The target is a polyketide cyclase from an unclassified Mycobacterium, possibly one domain of the full protein. The site lies mostly on its β-strands, with an adjoining loop and one residue from a helix, and the binder is a nanobody. All structures and outcomes here are computed, and none was measured in an experiment.

Target sequence: MTQIDEQRTIAAPPERVFDWLLNPENLTVSRWFRQAAWVDASGPGVGATREVRTFGFWVHEQITAYDAPRSCSYRVVDGFPPVHQNGTLTCSPSGGGTHVDWVSRYTIAARGGGKVLEVLTAPLMRLFVFRAILTGCAKALEKS

Starting nanobody: EVQLVESGGGLVQAGGSLRLSCVASGITIEDKTMAWYRQPPGNERDWVATIMISGTKYADSVKGRFTVSRDNAKNTLYLQMNSLEPEDTATYYCWDLFLKIWGQGTLVTVSS

Backbone model:
């Protein structure tokens, strides 16, 4: 099981940071993602599912725990290529802003090669997905 | 140009069944994530069902009664509505999730 931990303090209130990070359209600040949207209109909450698409691949993520504006947990319920992933996003007040702690765990279920792919992809995902999204959030909310 | 055209609405008695169609032009709907929404009189649009490449998802209020499907050869999305209740009365809309386009809607009226 590969774990990614990314943290960032963002100079904006937790409610705004949390809402921004939970809006799937904002995921496309990462060049890794092409499109993202909720597939149902129930809004964020337990059971809500979002579709995230990248260059011919796709993932469906379902919210498994939801405590706005403090935390949200999710898991991949289906996707291509198949991957087992879950994560937790936590927003805490910090000095007039928000400390974000984003933990993601994944296993690539590949015959004979999954662990190698996990090792090779982890730094890329950390940089191009998690850090990129947190940096995008800060840029959007901290203003100039 | 991309268009979605709904049809099949009408008046039906409670307990009855109705099948709605959404014919797409300008796009191929195979592998697209498509949805049905409904707008009850005087209310906001509510999500009904979504069909995705991986399967389908339903609002709790219609689960077990409604079935979404598609016919790729006819480029048509369907909503089969069974065991209709008066609360299902609404204008039903077809929706493309990522192009963010609506059809014109088809009215379903369920009477007691």
């Amino acid at each position: 099981m590969t774990q990614i931990d990314e943290q960032r303090t963002i100079a904006a209130p937790p409610e705004r940071v949390f809402d921004w990070l939970l809006n799937p359209e904002n995921l496309t600040v990462s060049r890794w993602f092409r499109q993202a949207a909720w597939v149902d209109a129930s809004g964020p909450g337990v059971g809500a599912t979002r579709e995230v698409r990248t260059f011919g691949f796709w993932v469906h993520e379902q919210i498994t725990a939801y405590d706005a504006p403090r935390s949200c947990s999710y898991r991949v319920v289906d996707g291509f290529p198949p991957v087992h992933q879950n994560g937790t996003l936590t927003c805490s007040p910090s000095g007039g802003g928000t400390h974000v702690d984003w933990v993601s765990r994944y296993t690539i279920a590949a015959r004979g090669g999954g662990k190698v792919l996990e090792v090779l992809t982890a730094p890329l995902m950390r940089l191009f997905v998690f850090r990129a999204i947190l940096t995008g959030c800060a840029k959007a909310l901290e203003k100039s | 140009e991309v268009q979605l055209v709904e049809s099949g609405g009408g008046l039906v008695q409670a307990g009855g069944s109705l099948r709605l169609s959404c014919v797409a032009s300008g796009i191929t709907i195979e592998d697209k994530t498509m949805a049905w929404y409904r707008q009850p009189p005087g209310n906001e649009r509510d999500w009904v069902a979504t069909i995705m490449i991986s399967g389908t998802k339903y609002a709790d209020s219609v689960k077990g009664r409604f079935t979404v499907s598609r016919d790729n050869a006819k480029n048509t999305l369907y909503l089969q509505m069974n065991s209709l209740e008066p609360e299902d009365t609404a204008t039903y809309y077809c929706w493309d999730l990522f192009l963010k386009i609506w059809g014109q809607g088809t009215l379903v009226t369920v009477s007691s």

Residues are numbered sequentially along each chain, without an antibody numbering scheme. In the starting model, CDR1 meets target E51 and R53, CDR2 reaches from V39 and D40 to W58 and H60, and CDR3 covers Q35 to A37 and reaches E25. Framework residues rest on target D40 and A41. All mutations are in the binder, and each variant is compared with the parent sequence, the best design up to that point.

We begin with K32S in CDR1, where the lysine makes no steady contact with the target. The variant outperforms the start in silico and becomes the parent sequence. The serine only grazes target R53, but binder T33 now hydrogen-bonds to that arginine and F98 packs against it. Removing a nearby positive charge may let R53 settle into the interface.

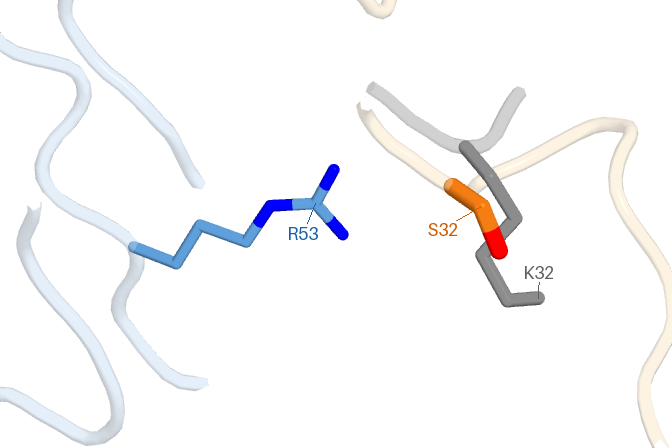
K32S beside target R53, with the old side chain in gray, the new one in orange and target residues in blue. Here and below, any dashes link polar atoms that lie close in one sampled model; the description keeps to bonds found in a majority of the models.

In S54I/L97G/F98Y, the outgoing serine packs on target W58 and hydrogen-bonds to D78, the leucine lies on A37 and V39, and the phenylalanine spans Q35, A36, A37, E51 and R53. This combination is predicted to impair binding. The pose shifts: Y98 moves to target P24, E25 and T28, G97 makes a backbone hydrogen bond with W38, and I54 packs on W58 and H60. The new contacts apparently do not repay the lost CDR3 packing and D78 bond.

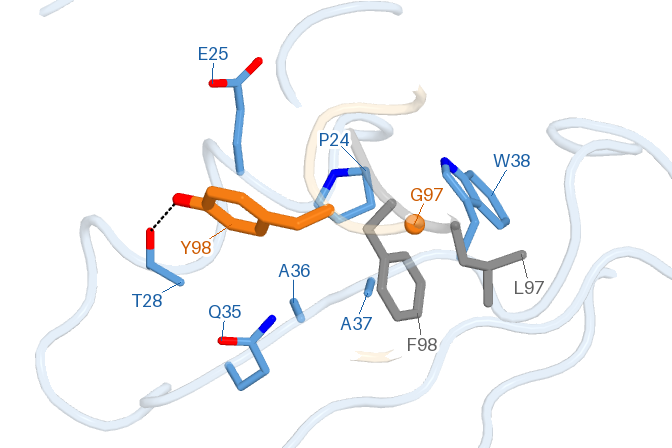
F98Y and L97G in superposed models, with target P24, E25, T28 and Q35 to W38.

T33S/I53Y/K100R touches each CDR. In the parent sequence, T33 hydrogen-bonds to target E51 and R53, I53 packs on R53 and W58, and K100 forms a salt bridge with E25. The variant ranks far worse and cannot be placed reliably on the target. Tyrosine may be too bulky at 53, but the mutations cannot be separated.

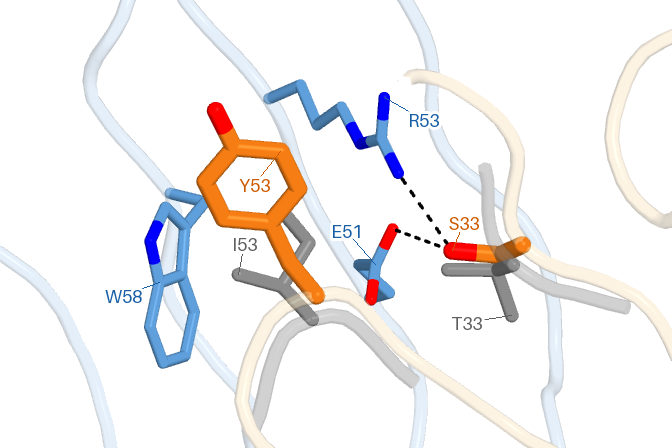
I53Y and T33S with target E51, R53 and W58.

I53M/K57V/F98R changes the same isoleucine, the CDR3 phenylalanine, and a lysine that pairs with target D40 and hydrogen-bonds to T49 and the G47 backbone. It is expected to be a much weaker binder, and no dependable pose emerges. Valine cannot make the lysine's polar bonds, and arginine at 98 would bring like charge toward target R53, so either could be responsible.

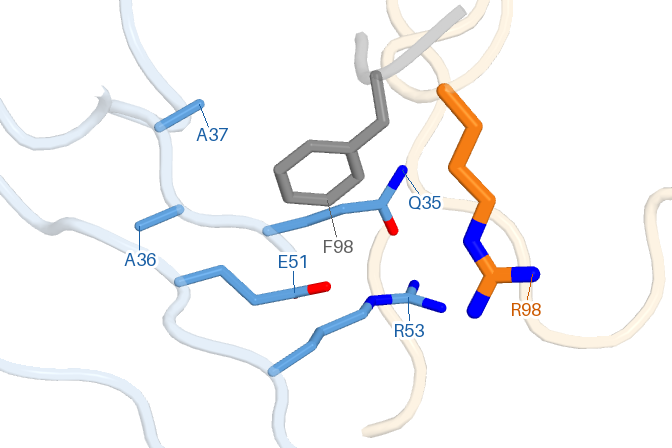
F98R in superposed models, with target Q35 to A37, E51 and R53.

S54D alone replaces the serine that touches target W58 and D78. It underperforms in silico. The aspartate still packs on W58 and hydrogen-bonds to H60, but it sits close to D78, and binder F98 loses contact with target R53. Repulsion between the carboxylates is the likely cost.

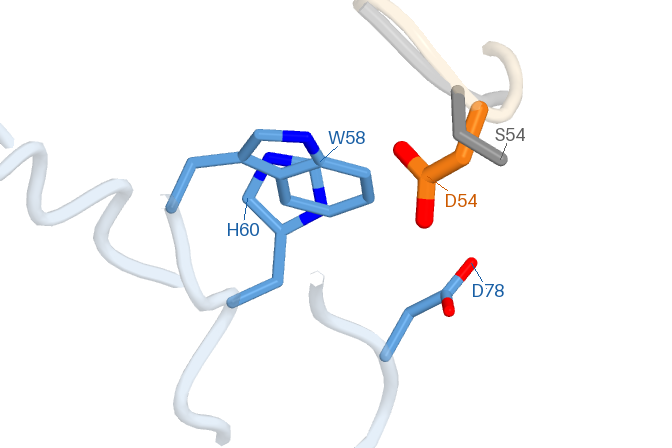
S54D with target W58, H60 and D78.

S32G/T50L/F98N alters the serine grazing target R53, a threonine that packs on V39 and hydrogen-bonds to its backbone, and the phenylalanine over Q35 to A37. Predicted binding is greatly impaired, leaving no trustworthy pose. Losing the threonine hydroxyl and the aromatic ring together is a plausible cause.

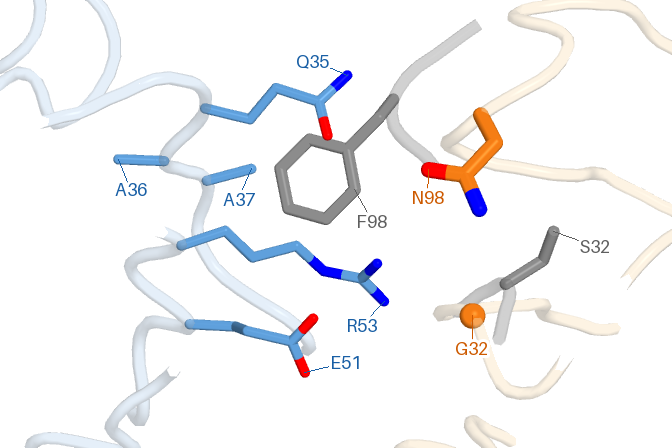
F98N and S32G in superposed models, with target Q35 to A37, E51 and R53.

For D31E/S54E/L97F, the starting points are D31's backbone hydrogen bond to target R53, S54's contacts with W58 and D78, and L97's packing on A37 and V39. The variant ranks worse. E31 and F97 keep their predecessors' contacts, while E54 keeps W58 but loses the D78 bond. An acid at 54 is again the suspect, though here it is not isolated.

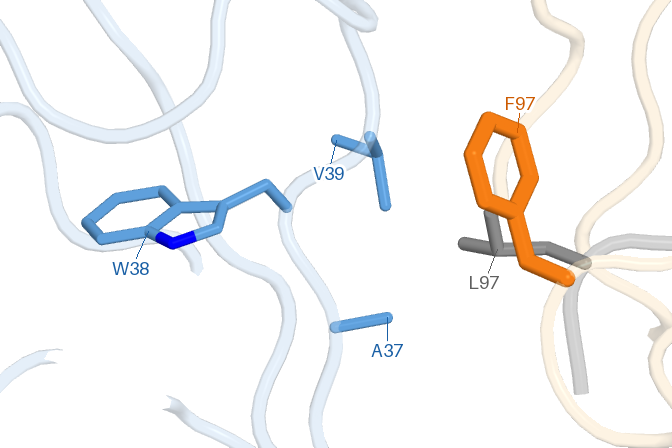
L97F with target A37, W38 and V39.

I53L/S54T/F98L swaps the CDR2 pair on target W58, along with the ring that reaches from Q35 to R53. In silico it underperforms badly, with no well-defined complex. The CDR2 changes are chemically mild, so I suspect that leucine cannot cover the phenylalanine's broad footprint, although branching at 54 could also matter.

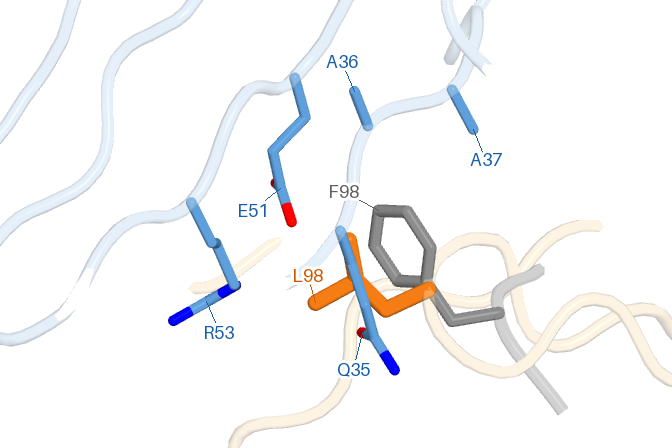
F98L with target Q35 to A37, E51 and R53.

T33P mutates only the threonine that hydrogen-bonds to target E51 and R53. The result ranks far worse, and the model finds no convincing placement. Proline has no hydroxyl and constrains the backbone, so it probably removes those bonds and may distort CDR1.

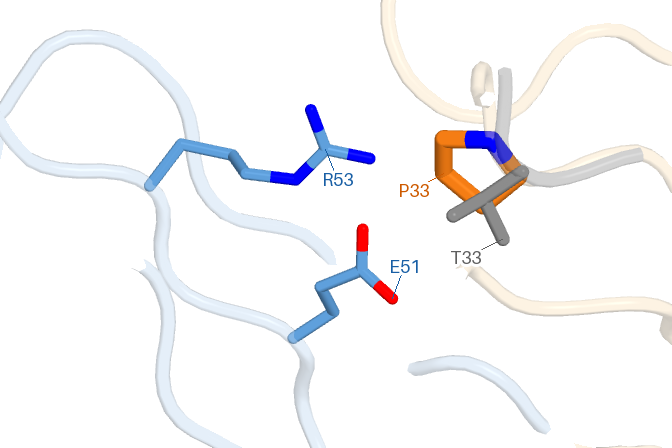
T33P with target E51 and R53.

S32F/T50F/M52Y puts aromatic rings in place of the serine near target R53, the threonine on V39, and a methionine packed on V39 and H60. A much weaker binder is expected, and its position on the target is unresolved. The rings may crowd a surface that already fits closely, and phenylalanine lacks the hydroxyl of T50.

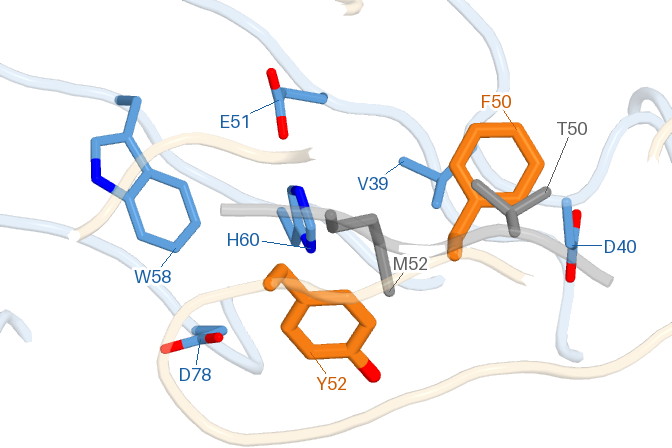
M52Y and T50F with target V39, D40, E51, W58, H60 and D78.

I29V/I53V/S54R combines a CDR1 position that has no steady target contact with the isoleucine on target R53 and W58 and the serine on W58 and D78. It is predicted to improve binding and becomes the parent sequence. R54 packs on W58 and forms a salt bridge with D78. V53 packs on E51 and W58 and hydrogen-bonds to E51 through its backbone, while V29 stays out of contact. The charge pairing is an attractive explanation given S54D, but no variant tests the arginine alone.

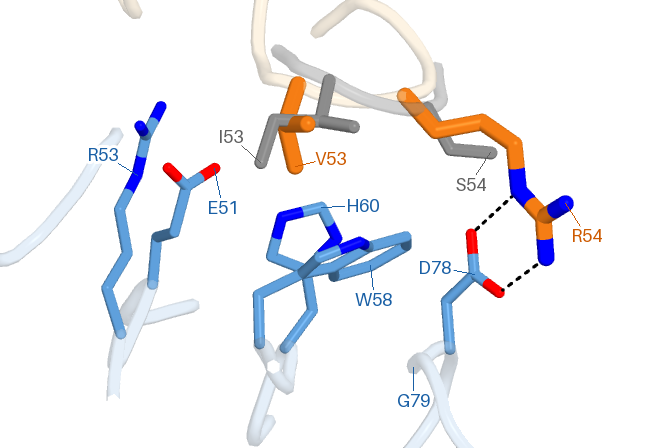
I53V and S54R with target E51, R53, W58, H60, D78 and G79.

T33Y/L97I/F98I changes the threonine bonded to target E51 and R53 and the CDR3 pair covering Q35 to A37 and V39. It ranks far below the new parent sequence and yields no credible pose. Tyrosine probably cannot bond from the threonine's position, and isoleucine offers less surface than the ring at 98.

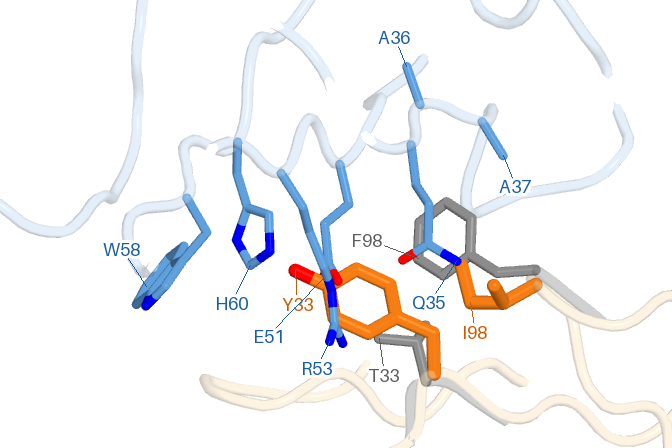
F98I and T33Y in superposed models, with target Q35 to A37, E51, R53, W58 and H60.

M34L changes a CDR1 methionine with no steady target contact. The ranking is essentially unchanged, and the parent sequence is kept. The leucine makes no steady contact either, which fits a conservative swap outside the interface.

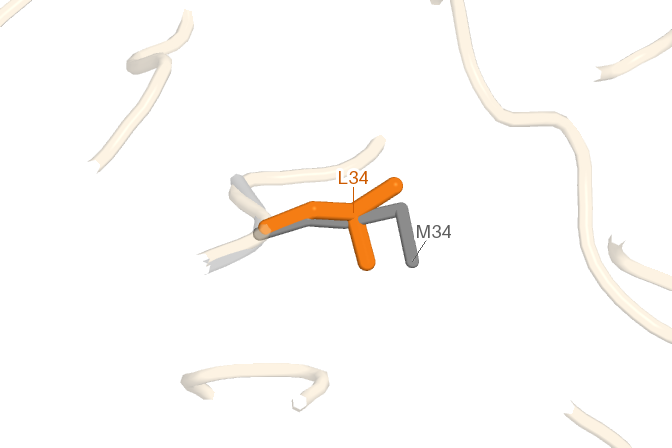
M34L, with no target residue close enough to draw.

M52N/V53Y/K100R replaces the methionine on target V39 and H60, the valine on E51 and W58, and the lysine paired with E25. Binding is predicted to suffer greatly. The nanobody adopts a different pose, with N52 and Y53 on target D5, and R100 paired with D67 and touching A65, S71 and T88. This suggests that the original fit is lost. Both Y53 and R100 also appeared in an earlier poor variant, so the blame remains shared.

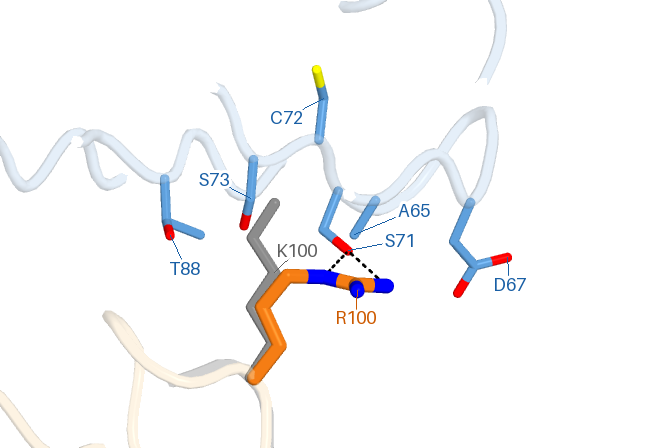
K100R in superposed models, with target A65, D67, S71 to S73 and T88.

M34L/V53L/L97I revisits the noncontacting methionine, together with the valine on target E51 and W58 and the leucine on A37 and V39. This variant outperforms the parent sequence in silico and replaces it. L53 keeps the valine's contacts and also reaches target R53, I97 packs on A37 and V39, and L34 remains out of contact. Since M34L alone was neutral, the gain probably comes from 53, 97 or both. L53 and I97 each appeared in a poor variant before, which points to their companion mutations as the trouble there.

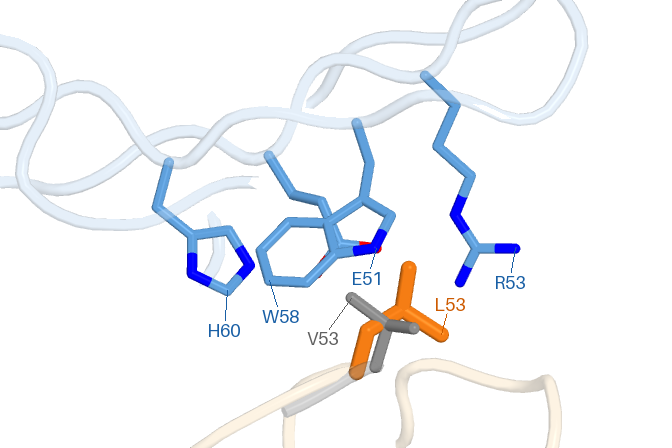
V53L with target E51, R53, W58 and H60.

L53S/R54S/I97H alters the leucine on target E51, R53 and W58, the arginine paired with D78, and the isoleucine on A37 and V39. It ranks much worse, with no reliable docking. Giving up hydrophobic packing in both loops along with the salt bridge likely leaves too little to hold the pose.

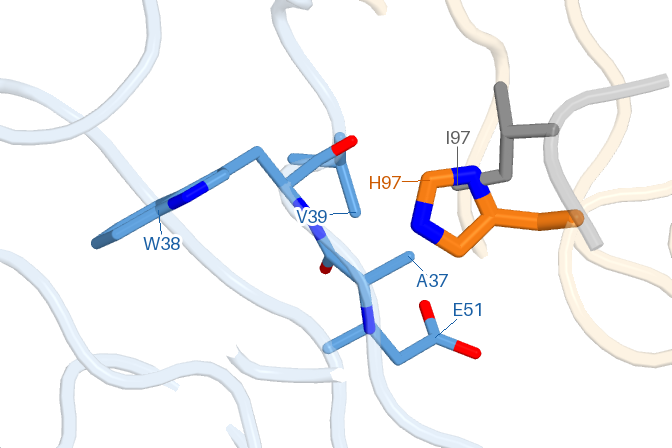
I97H with target A37, W38, V39 and E51.

T33D returns to the threonine bonded to target E51 and R53. The variant is expected to bind far more weakly, and its pose is undetermined. Aspartate might pair with R53, but it would also face E51, where a neutral hydroxyl can serve both partners.

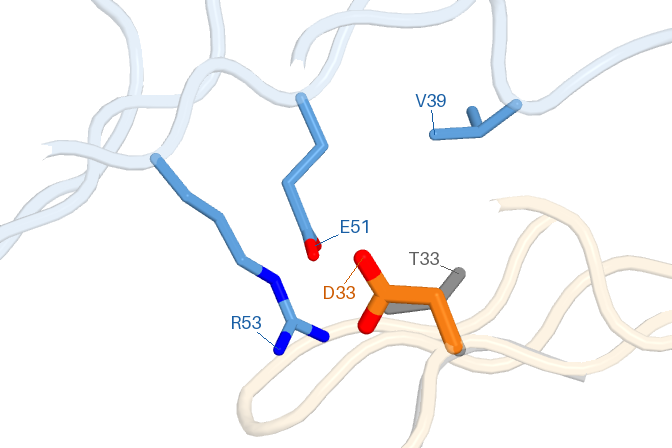
T33D in superposed models, with target V39, E51 and R53.

The best design overall is the M34L/V53L/L97I variant, which differs from the start by I29V/K32S/M34L/I53L/S54R/L97I. It ranks far better than the starting nanobody, and its interface is predicted with confidence.

Final sequence: EVQLVESGGGLVQAGGSLRLSCVASGITVEDSTLAWYRQPPGNERDWVATIMLRGTKYADSVKGRFTVSRDNAKNTLYLQMNSLEPEDTATYYCWDIFLKIWGQGTLVTVSS

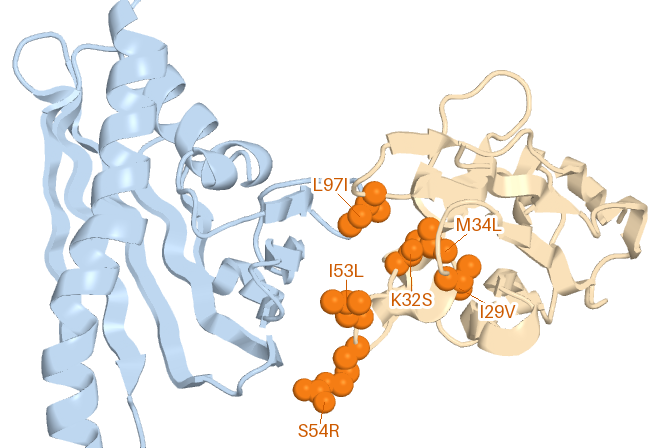
The final complex, with the target in pale blue, the binder in pale orange and the side chains that differ from the start as orange spheres.

The predictions favor a binder that combines close hydrophobic packing with well-placed polar groups. Against target E51 and R53, they favor threonine at binder 33, serine over lysine at 32, and the backbone hydrogen bond from 31. The surface around target W58 suits an aliphatic residue at 53, with leucine in the best design, and arginine at 54 to meet D78. Target V39 takes binder T50, M52 and an aliphatic residue at 97, while F98 spreads over Q35 to A37. Binder K57 and K100 pair with target D40 and E25, and framework W47 rests on D40 and A41.

The clearest things to avoid are an acid at binder 54 and proline or aspartate at 33, since single mutations test these. Every variant that replaces T50, M52, K57, F98 or K100, or puts tyrosine at 53, also ranks worse, but always in combination, so those preferences are less certain.